# Minibinder substitutions at the interface with an HTH hxlR-type protein

The target is a bacterial HTH hxlR-type domain-containing protein.

Target sequence: MPPDDLFTDAAEPLDEAPPSPGHRSCPVRDVLNRLGDKWSTLILVTLSQGPQRFNALARAVPDISRRMLTETLRHLERDGLIWREVTPSTPPSVRYGLTPLGTSLMPSLTELIDWAERQQPEVVAARVRFDRRMANR

Starting minibinder sequence: SEEIARLERLRDELESRFWRELRDLMRATEGMDPDARRELVMSFIIEPQKVIAEVSKRIRALKAQ

A model of the two together, with the target as the first chain:
């Protein structure tokens, strides 16, 4: 059991405390940071097909721990891209889906994915050329 | 090591194949009933992601040696 210091300093607590508005207001960096998260893209694409329960998402992203899935979903919810719903059933179930904001992101994300797939051979070729030059140093 | 590099290439190939096939599936199913499409797309995602996860675990285990 934790000690009797339930009233710790309010400034200590949460690793996920909201950032100051002025420090995190760069929209391009925010979007790129979220989309650069390996799991967020797959989660968003999965949810673009319709709402999903937590366990369905866990099966779609099996390399992530359930803790990391919860944290990733929390970040997406905090950014307003997904909603979270608890159904008061027995047992209770939790579902996630895209918000209108999240849905509005999907065309842009889809175009980025399409670009990556179309241009992969050229990216690989460039990588090979670079590596050959570095091996000659 | 040679085994790590081989597994990393395999993982990259599996991931690229997954995204390409998912794109093709989503295009091929654009006219389907949305609930049926959702079920089909979800069932498609699960197995390839399991395989990719197993390769990733193997890579992490070898790097930890």
């Amino acid at each position: 059991m934790p000690p009797d210091d339930l009233f710790t300093d309010a400034a200590e607590p949460l690793d996920e405390a909201p950032p100051s508005p002025g420090h995190r207001s760069c929209p391009v960096r925010d979007v790129l940071n979220r989309l650069g998260d390996k799991w967020s893209t797959l989660i968003l694409v999965t949810l673009s097909q319709g709402p999903q329960r937590f366990n369905a998402l866990a099966r779609a992203v099996p390399d992530i721990s359930r803790r990391m899935l919860t944290e990733t979903l929390r970040h997406l919810e905090r950014d307003g891209l997904i909603w979270r719903e608890v159904t008061p059933s027995t047992p209770p179930s939790v579902r996630y889906g895209l918000t209108p904001l999240g849905t509005s992101l999907m065309p842009s994300l889809t175009e980025l994915i399409d670009w990556a797939e179309r241009q992969q051979p050229e990216v690989v070729a460039a990588r090979v050329r670079f590596d050959r030059r570095m091996a000659n140093r | 090591s040679e085994e790590i590099a081989r597994l990393e290439r395999l993982r990259d190939e599996l991931e690229s194949r997954f995204w390409r096939e998912l794109r093709d599936l989503m295009r091929a199913t654009e006219g389907m009933d949305p609930d049926a499409r959702r079920e089909l797309v979800m069932s498609f995602i699960i197995e390839p992601q399991k395989v990719i996860a197993e390769v990733s675990k193997r890579i992490r285990a070898l790097k930890a040696q």

All structures and binding effects reported here are computed predictions, and none is measured.

## The target loops around Pro62 and Gly50

Relative to the starting design, the first incumbent, the binder mutant p.Lys50Met is predicted to bind about the same. Lys50, on binder helix 2, only grazes target Pro62, as does methionine. Binder Arg23 gains packing against target Asp114, but the change to a nonpolar side chain brings no evident benefit and is not kept.

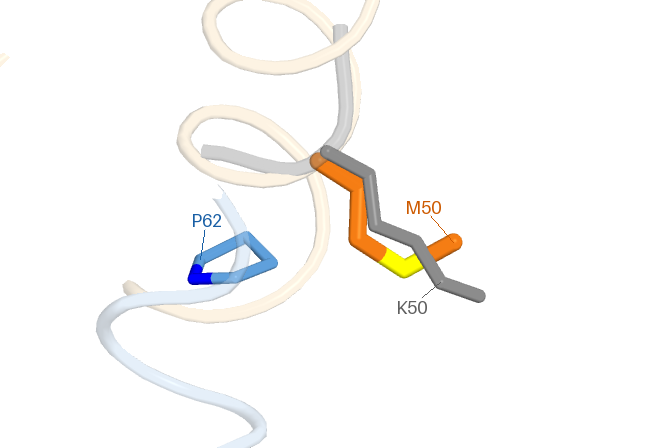
The p.Lys50Met substitution beside target Pro62, with the old side chain in gray, the new one in orange and the target residue in blue. Throughout, dashed lines are the polar contacts of just the one model drawn; the text follows the consensus of the predictions, so the two can differ.

The predicted affinity of the p.Met26Leu, p.Asp35Glu and p.Arg38Gln mutant stays level with the incumbent's. On helix 1, Leu26 rests against target Gln49, which methionine only brushed. On helix 2, Gln38 preserves arginine's packing with target Gln49 and Gly50 and adds a hydrogen bond to the target's Pro51 backbone, while position 35 stays unengaged. The starting design remains the incumbent.

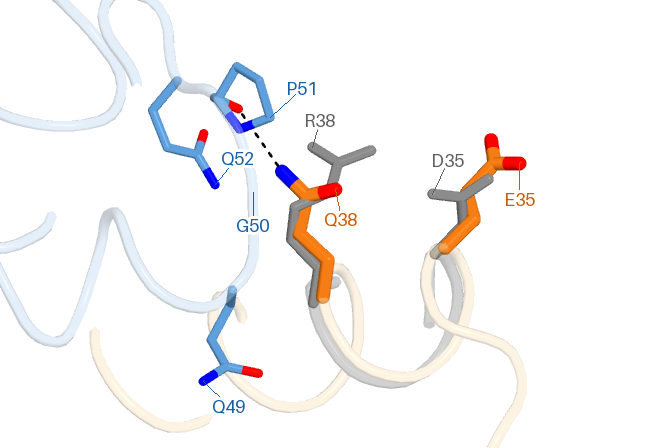
The p.Arg38Gln and p.Asp35Glu substitutions, with target Gln49 through Gln52.

For p.Arg20Asn, p.Met42Thr and p.Gln49Ile together, the prediction is strongly unfavorable. In the incumbent, binder Met42 lies against target Thr46, Gln52 and Ala56, binder Gln49 meets target Leu42 and Pro62, and binder Arg20 skims target Glu117. The mutant cannot be placed reliably on the target. Shorter, β-branched side chains at 42 and 49 may fit poorly, but no substitution can be blamed individually.

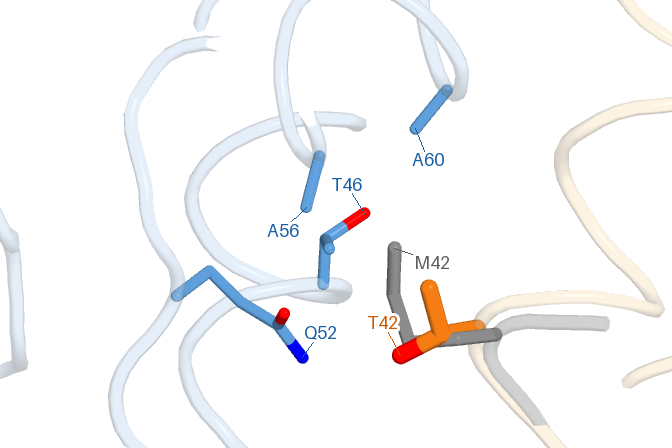
The p.Met42Thr substitution overlaid on the earlier design's pose, with target Thr46, Gln52, Ala56 and Ala60.

Relative to the incumbent, p.Arg38Gln with p.Glu47Pro is predicted to bind better. The Gln38 amide again hydrogen-bonds to the backbone of target Pro51, a natural partner because loops often leave backbone groups free, and binder Arg23 gains packing with target Asp114. Position 47, on helix 2, has no lasting target contact before or after. Since Gln38 also appeared in a neutral mutant, proline may contribute by reshaping the helix, though neither is tested alone. Both are carried forward.

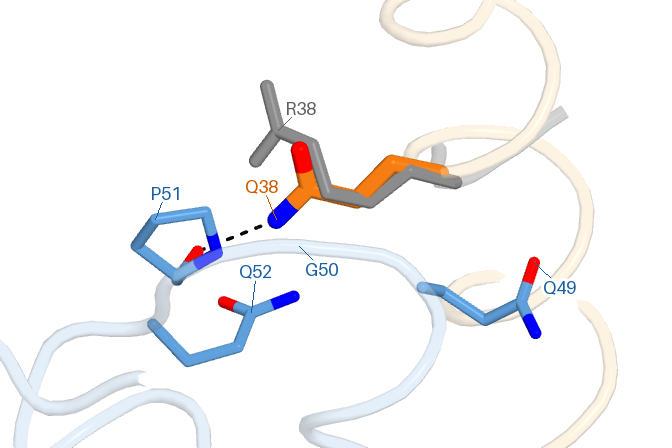
The p.Arg38Gln substitution beside target Gln49, Gly50, Pro51 and Gln52.

The p.Pro48Thr mutant's predicted affinity rises above the incumbent's. Neither residue at this helix 2 position engages the target, so the effect appears indirect. Binder Arg27 gains a salt bridge to target Asp114 and binder Ile46 reaches target Ala60, while binder Met42 leaves target Ala56. Replacing the second of two adjacent prolines restores a backbone NH and may let the helix settle differently. This mutant becomes the incumbent.

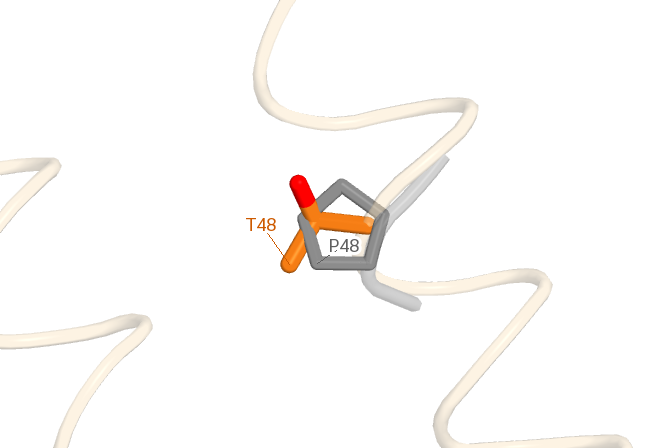
The p.Pro48Thr substitution, with no target residue near enough to draw.

## Along binder helix 2

The combination of p.Arg20Thr, p.Ile46Ser and p.Lys50Arg has a strongly unfavorable computed effect on binding. Ile46 spans target Arg59 and Ala60, whereas serine reaches only Arg59. Binder positions 20 and 50 keep their glancing contacts with target Glu117 and Pro62, respectively. Loss of nonpolar cover over Ala60 is a plausible cause, although the other substitutions may share responsibility.

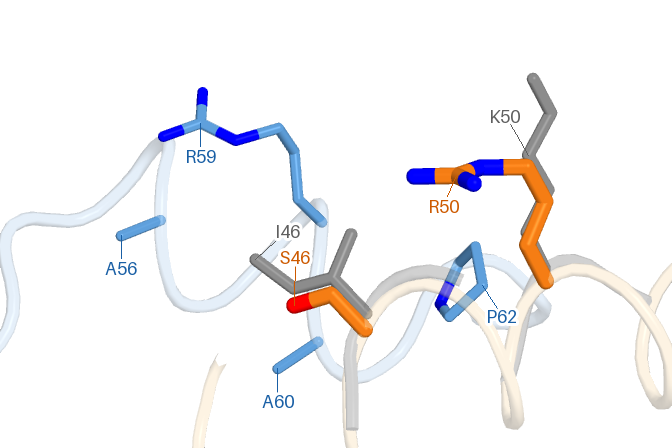
The p.Ile46Ser and p.Lys50Arg substitutions, with target Ala56, Arg59, Ala60 and Pro62.

Compared with the incumbent, p.Gln38His with p.Arg60Lys is expected to bind far worse. His38 hydrogen-bonds to target Gln52 but gives up glutamine's hold on target Gln49, Gly50 and Pro51. Lys60, though still positive, loses the salt bridge to target Asp63, perhaps for want of arginine's reach. Binder Ile46 also leaves target Ala60, and binder Ala53 leaves Asp63, suggesting that helix 2 loosens at both ends.

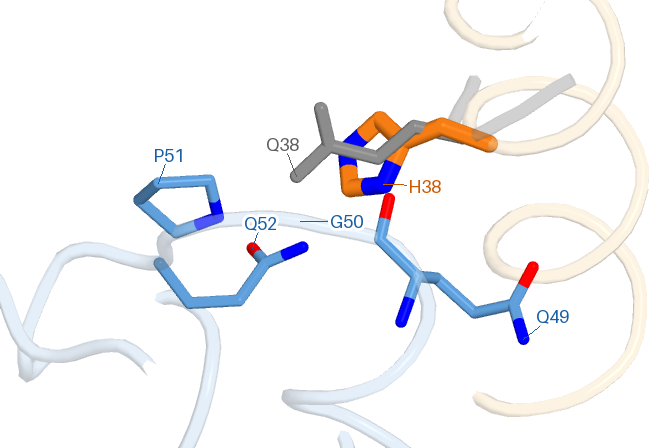
The p.Gln38His substitution beside target Gln49 through Gln52.

With p.Ser16Asn, p.Met42Trp and p.Lys57Arg, modelled affinity sinks far below the incumbent's. Asn16, on helix 1, loses serine's hydrogen bond to target Glu117, and Arg57 loses lysine's faint contact with target Asp63. Trp42 keeps target Thr46 and Gln52 and extends to Ala56 and Ala60, while binder Ile46 comes off Ala60. The bulky indole may displace its neighbor, but its effect cannot be separated from the other losses.

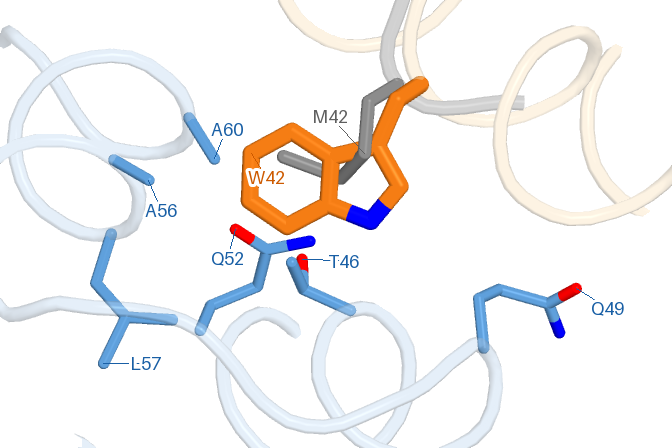
The p.Met42Trp substitution among target Thr46, Gln49, Gln52, Ala56, Leu57 and Ala60.

For p.Arg20Lys, p.Ile45Tyr and p.Ile46Leu, the computed verdict is strongly unfavorable. Both isoleucines of the incumbent sit against target Ala60, with Ile46 also on target Arg59, while Arg20 lightly touches target Glu117. No dependable bound arrangement emerges for the mutant. A small alanine lets helices approach closely, so tyrosine may be too large here, although the other changes could also matter.

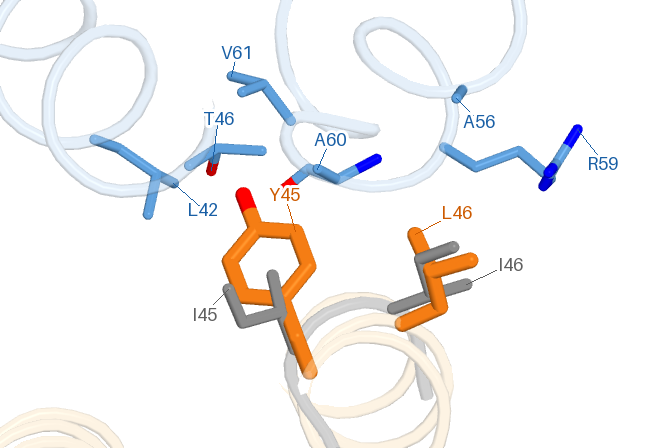
The p.Ile45Tyr and p.Ile46Leu substitutions overlaid on the earlier design's pose, with target Leu42, Thr46, Ala56, Arg59, Ala60 and Val61.

Relative to the incumbent, p.Glu54Lys is predicted to bind about equally well. Neither side chain at this helix 2 position makes a stable contact with the target, which probably explains why reversing the charge is tolerated. Glu54 is retained.

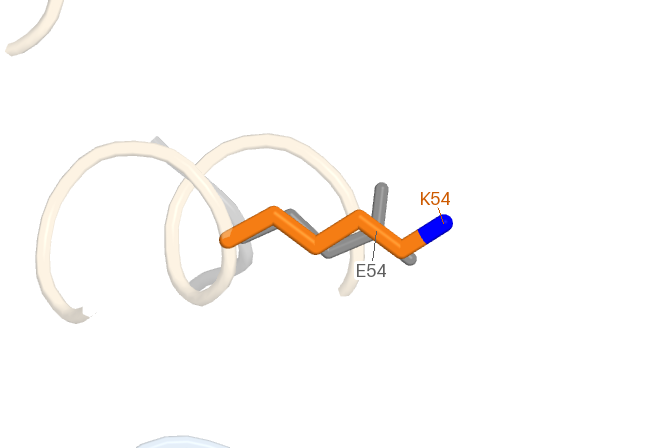
The p.Glu54Lys substitution, with no target residue within drawing range.

## The surfaces near target Glu117 and Asp63

The predicted affinity of the p.Arg20Glu and p.Ser56Asn mutant falls below the incumbent's. Ser56 only skirts target Asp63, whereas asparagine packs against it and forms a hydrogen bond. Glu20 replaces arginine's faint contact with a backbone hydrogen bond to target Glu117. These gains do not explain the decline. One possibility is that a negative side chain near Glu117 costs more than the new bonds return.

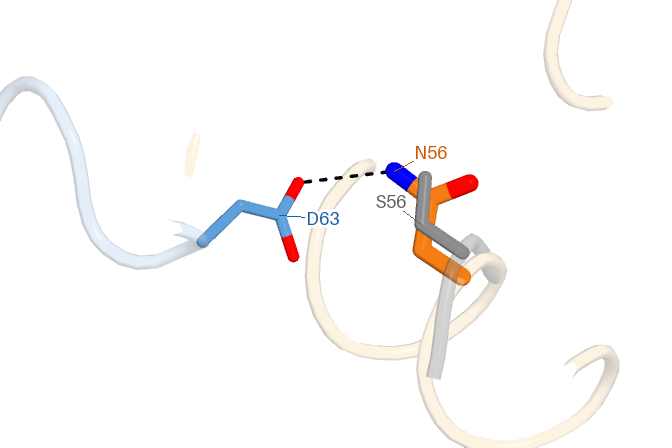
The p.Ser56Asn substitution beside target Asp63.

For p.Lys50Ala with p.Ser56Arg, the predicted effect on binding is neutral. Arg56 turns serine's marginal contact with target Asp63 into packing and a salt bridge, and Ala50, like lysine, just brushes target Pro62. Binder Arg60 already pairs with Asp63, so another positive partner may add little. Neither substitution is kept.

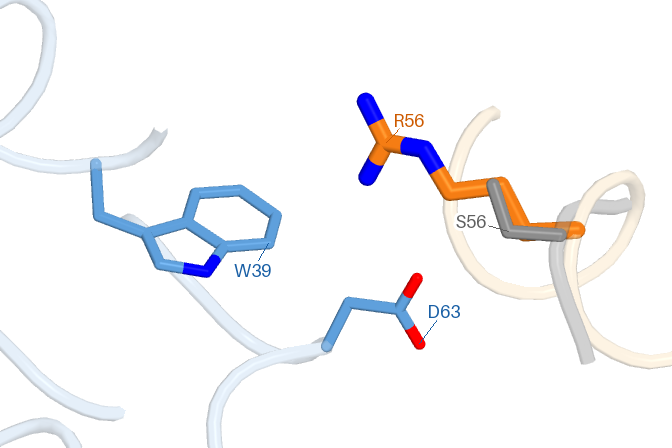
The p.Ser56Arg substitution, with target Trp39 and Asp63.

Against the incumbent, the p.Ser16Arg, p.Trp19Val and p.Ile46His mutant is predicted to bind far worse. Trp19, on helix 1, normally lies across target Thr41, Leu42, Val45, Ile113 and Glu117, a largely nonpolar patch that valine is probably too small to cover. The mutant also replaces the serine bonded to Glu117 and the isoleucine on target Arg59 and Ala60. Its placement is uncertain, so its own contacts cannot be read.

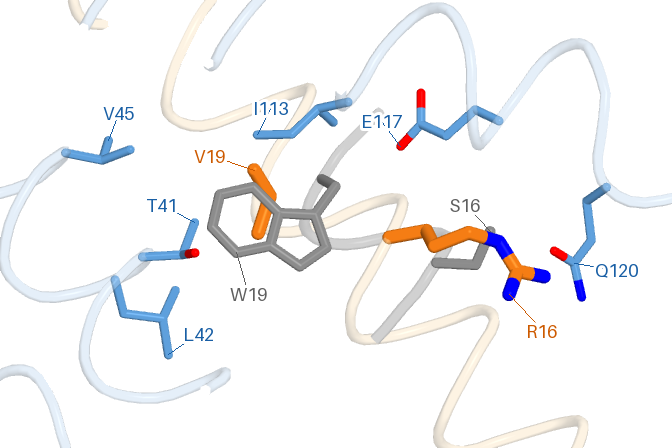
The p.Trp19Val and p.Ser16Arg substitutions, with target Thr41, Leu42, Val45, Ile113, Glu117 and Gln120.

With p.Trp19Leu and p.Ile46Asp, expected affinity drops far below the incumbent's. Again no reliable complex results, even with binder Ser16 intact. Leucine is hydrophobic but lacks the broad indole face that covers target Leu42, Val45 and Ile113. Aspartate might pair with target Arg59, yet it puts a charge where isoleucine provides nonpolar packing. Either change, or both, could account for the loss.

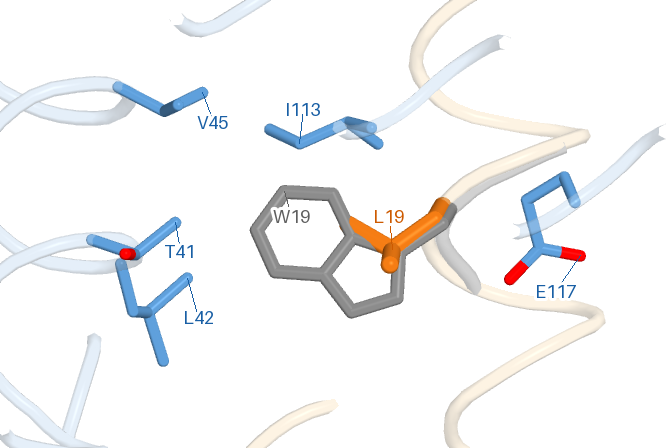
The p.Trp19Leu substitution overlaid on the earlier design's pose, with target Thr41, Leu42, Val45, Ile113 and Glu117.

## The edges near target Pro62 and Asp114

Evaluated alone, p.Lys50Arg receives a neutral prediction and is not adopted. Arginine keeps both the positive charge and the slight contact with target Pro62. The large predicted loss when it accompanied p.Arg20Thr and p.Ile46Ser therefore probably comes from one or both of those substitutions.

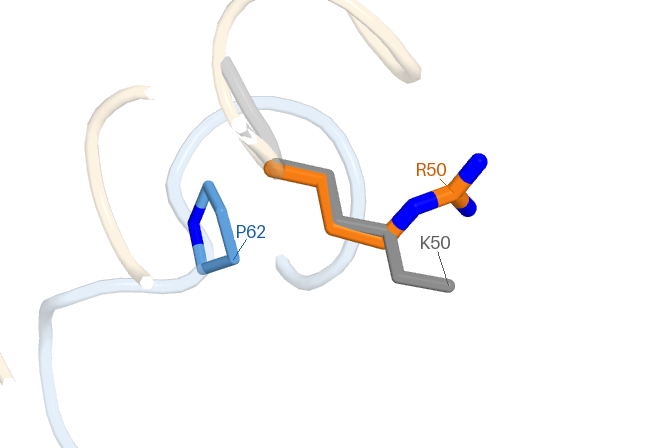
The p.Lys50Arg substitution beside target Pro62.

Relative to the incumbent, the p.Asp24Arg, p.Asp35Glu and p.Lys50Glu mutant is predicted to bind better. Positions 24, on helix 1, and 35, on helix 2, remain without steady partners on the target, and Glu50 only grazes target Pro62, as lysine did. The new packing lies elsewhere: binder Arg23 meets target Thr110 and Ile113, and binder Met26 meets target Val45. Altered surface charge may help seat helix 1, but no single substitution can be credited. All three are carried forward.

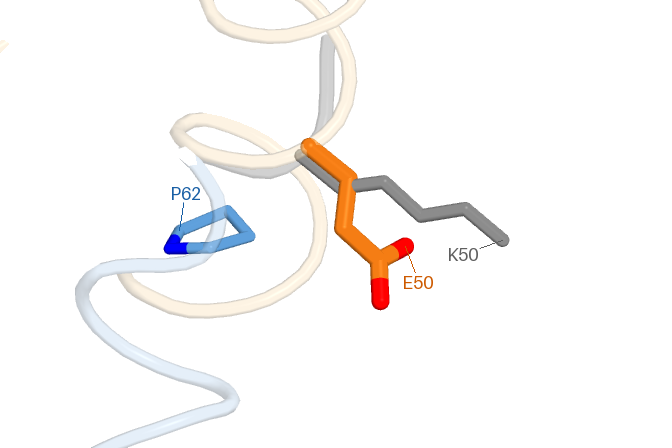
The p.Lys50Glu substitution beside target Pro62.

The computed affinity of the p.Arg23Thr, p.Ala53Arg and p.Arg60Lys mutant sinks far below the incumbent's. Thr23 forfeits arginine's salt bridge to target Asp114 and its close packing with target Thr110 and Ile113. Lys60 again fails to hold target Asp63. Arg53 stays on target Pro62 and hydrogen-bonds to the target's Arg59 backbone but loses alanine's contact with Asp63, and binder Gln38 loses a hydrogen bond to the target's Gly50 backbone. The broken salt bridges plausibly outweigh the new bond, and the incumbent stands.

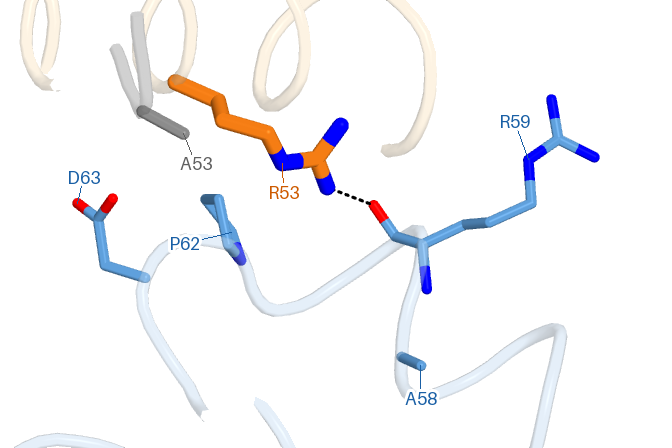
The p.Ala53Arg substitution, with target Ala58, Arg59, Pro62 and Asp63.

## The interface as a whole

The best design carries p.Asp24Arg, p.Asp35Glu, p.Arg38Gln, p.Glu47Pro, p.Pro48Thr and p.Lys50Glu. It is predicted to bind far better than the starting design, and its interface is modelled with confidence.

Final minibinder sequence: SEEIARLERLRDELESRFWRELRRLMRATEGMDPEARQELVMSFIIPTQEVIAEVSKRIRALKAQ

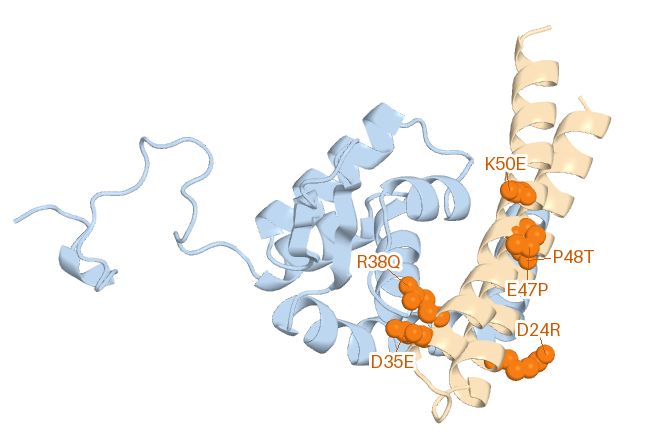
The final complex, with the target in pale blue, the binder in pale orange and side chains that differ from the start as orange spheres.

The predictions favor a largely nonpolar center. On binder helix 1, this means a large aromatic residue, Trp19, over target Leu42, Val45 and Ile113, flanked by Phe18 and Met26. On helix 2, flexible Met42 lies against target Thr46 and Gln52, while Ile45 and Ile46 cover target Ala60 and Arg59. Binder Gln49 and the small Ala53 continue this surface to target Pro62.

Around that center, they favor polar partners matched to the target. Binder Ser16 and Arg20 engage target Glu117, binder Arg23 and Arg27 pair with target Asp114, and binder Arg60 pairs with target Asp63. An amide at binder position 38 suits the backbone of the target's Gly50–Pro51 loop.

The predictions argue against shrinking binder Trp19, making position 46 polar, adding aromatic bulk at 42 or 45, and replacing arginine at 20, 23 or 60, although each warning rests on mutants with several substitutions. Position 50 accepts varied side chains, and 54 tolerates charge reversal. Added contacts do not reliably improve predicted binding. The favored designs keep the central side chains and salt bridges while adjusting residues around them, most clearly with threonine in place of proline at 48, next to Pro47.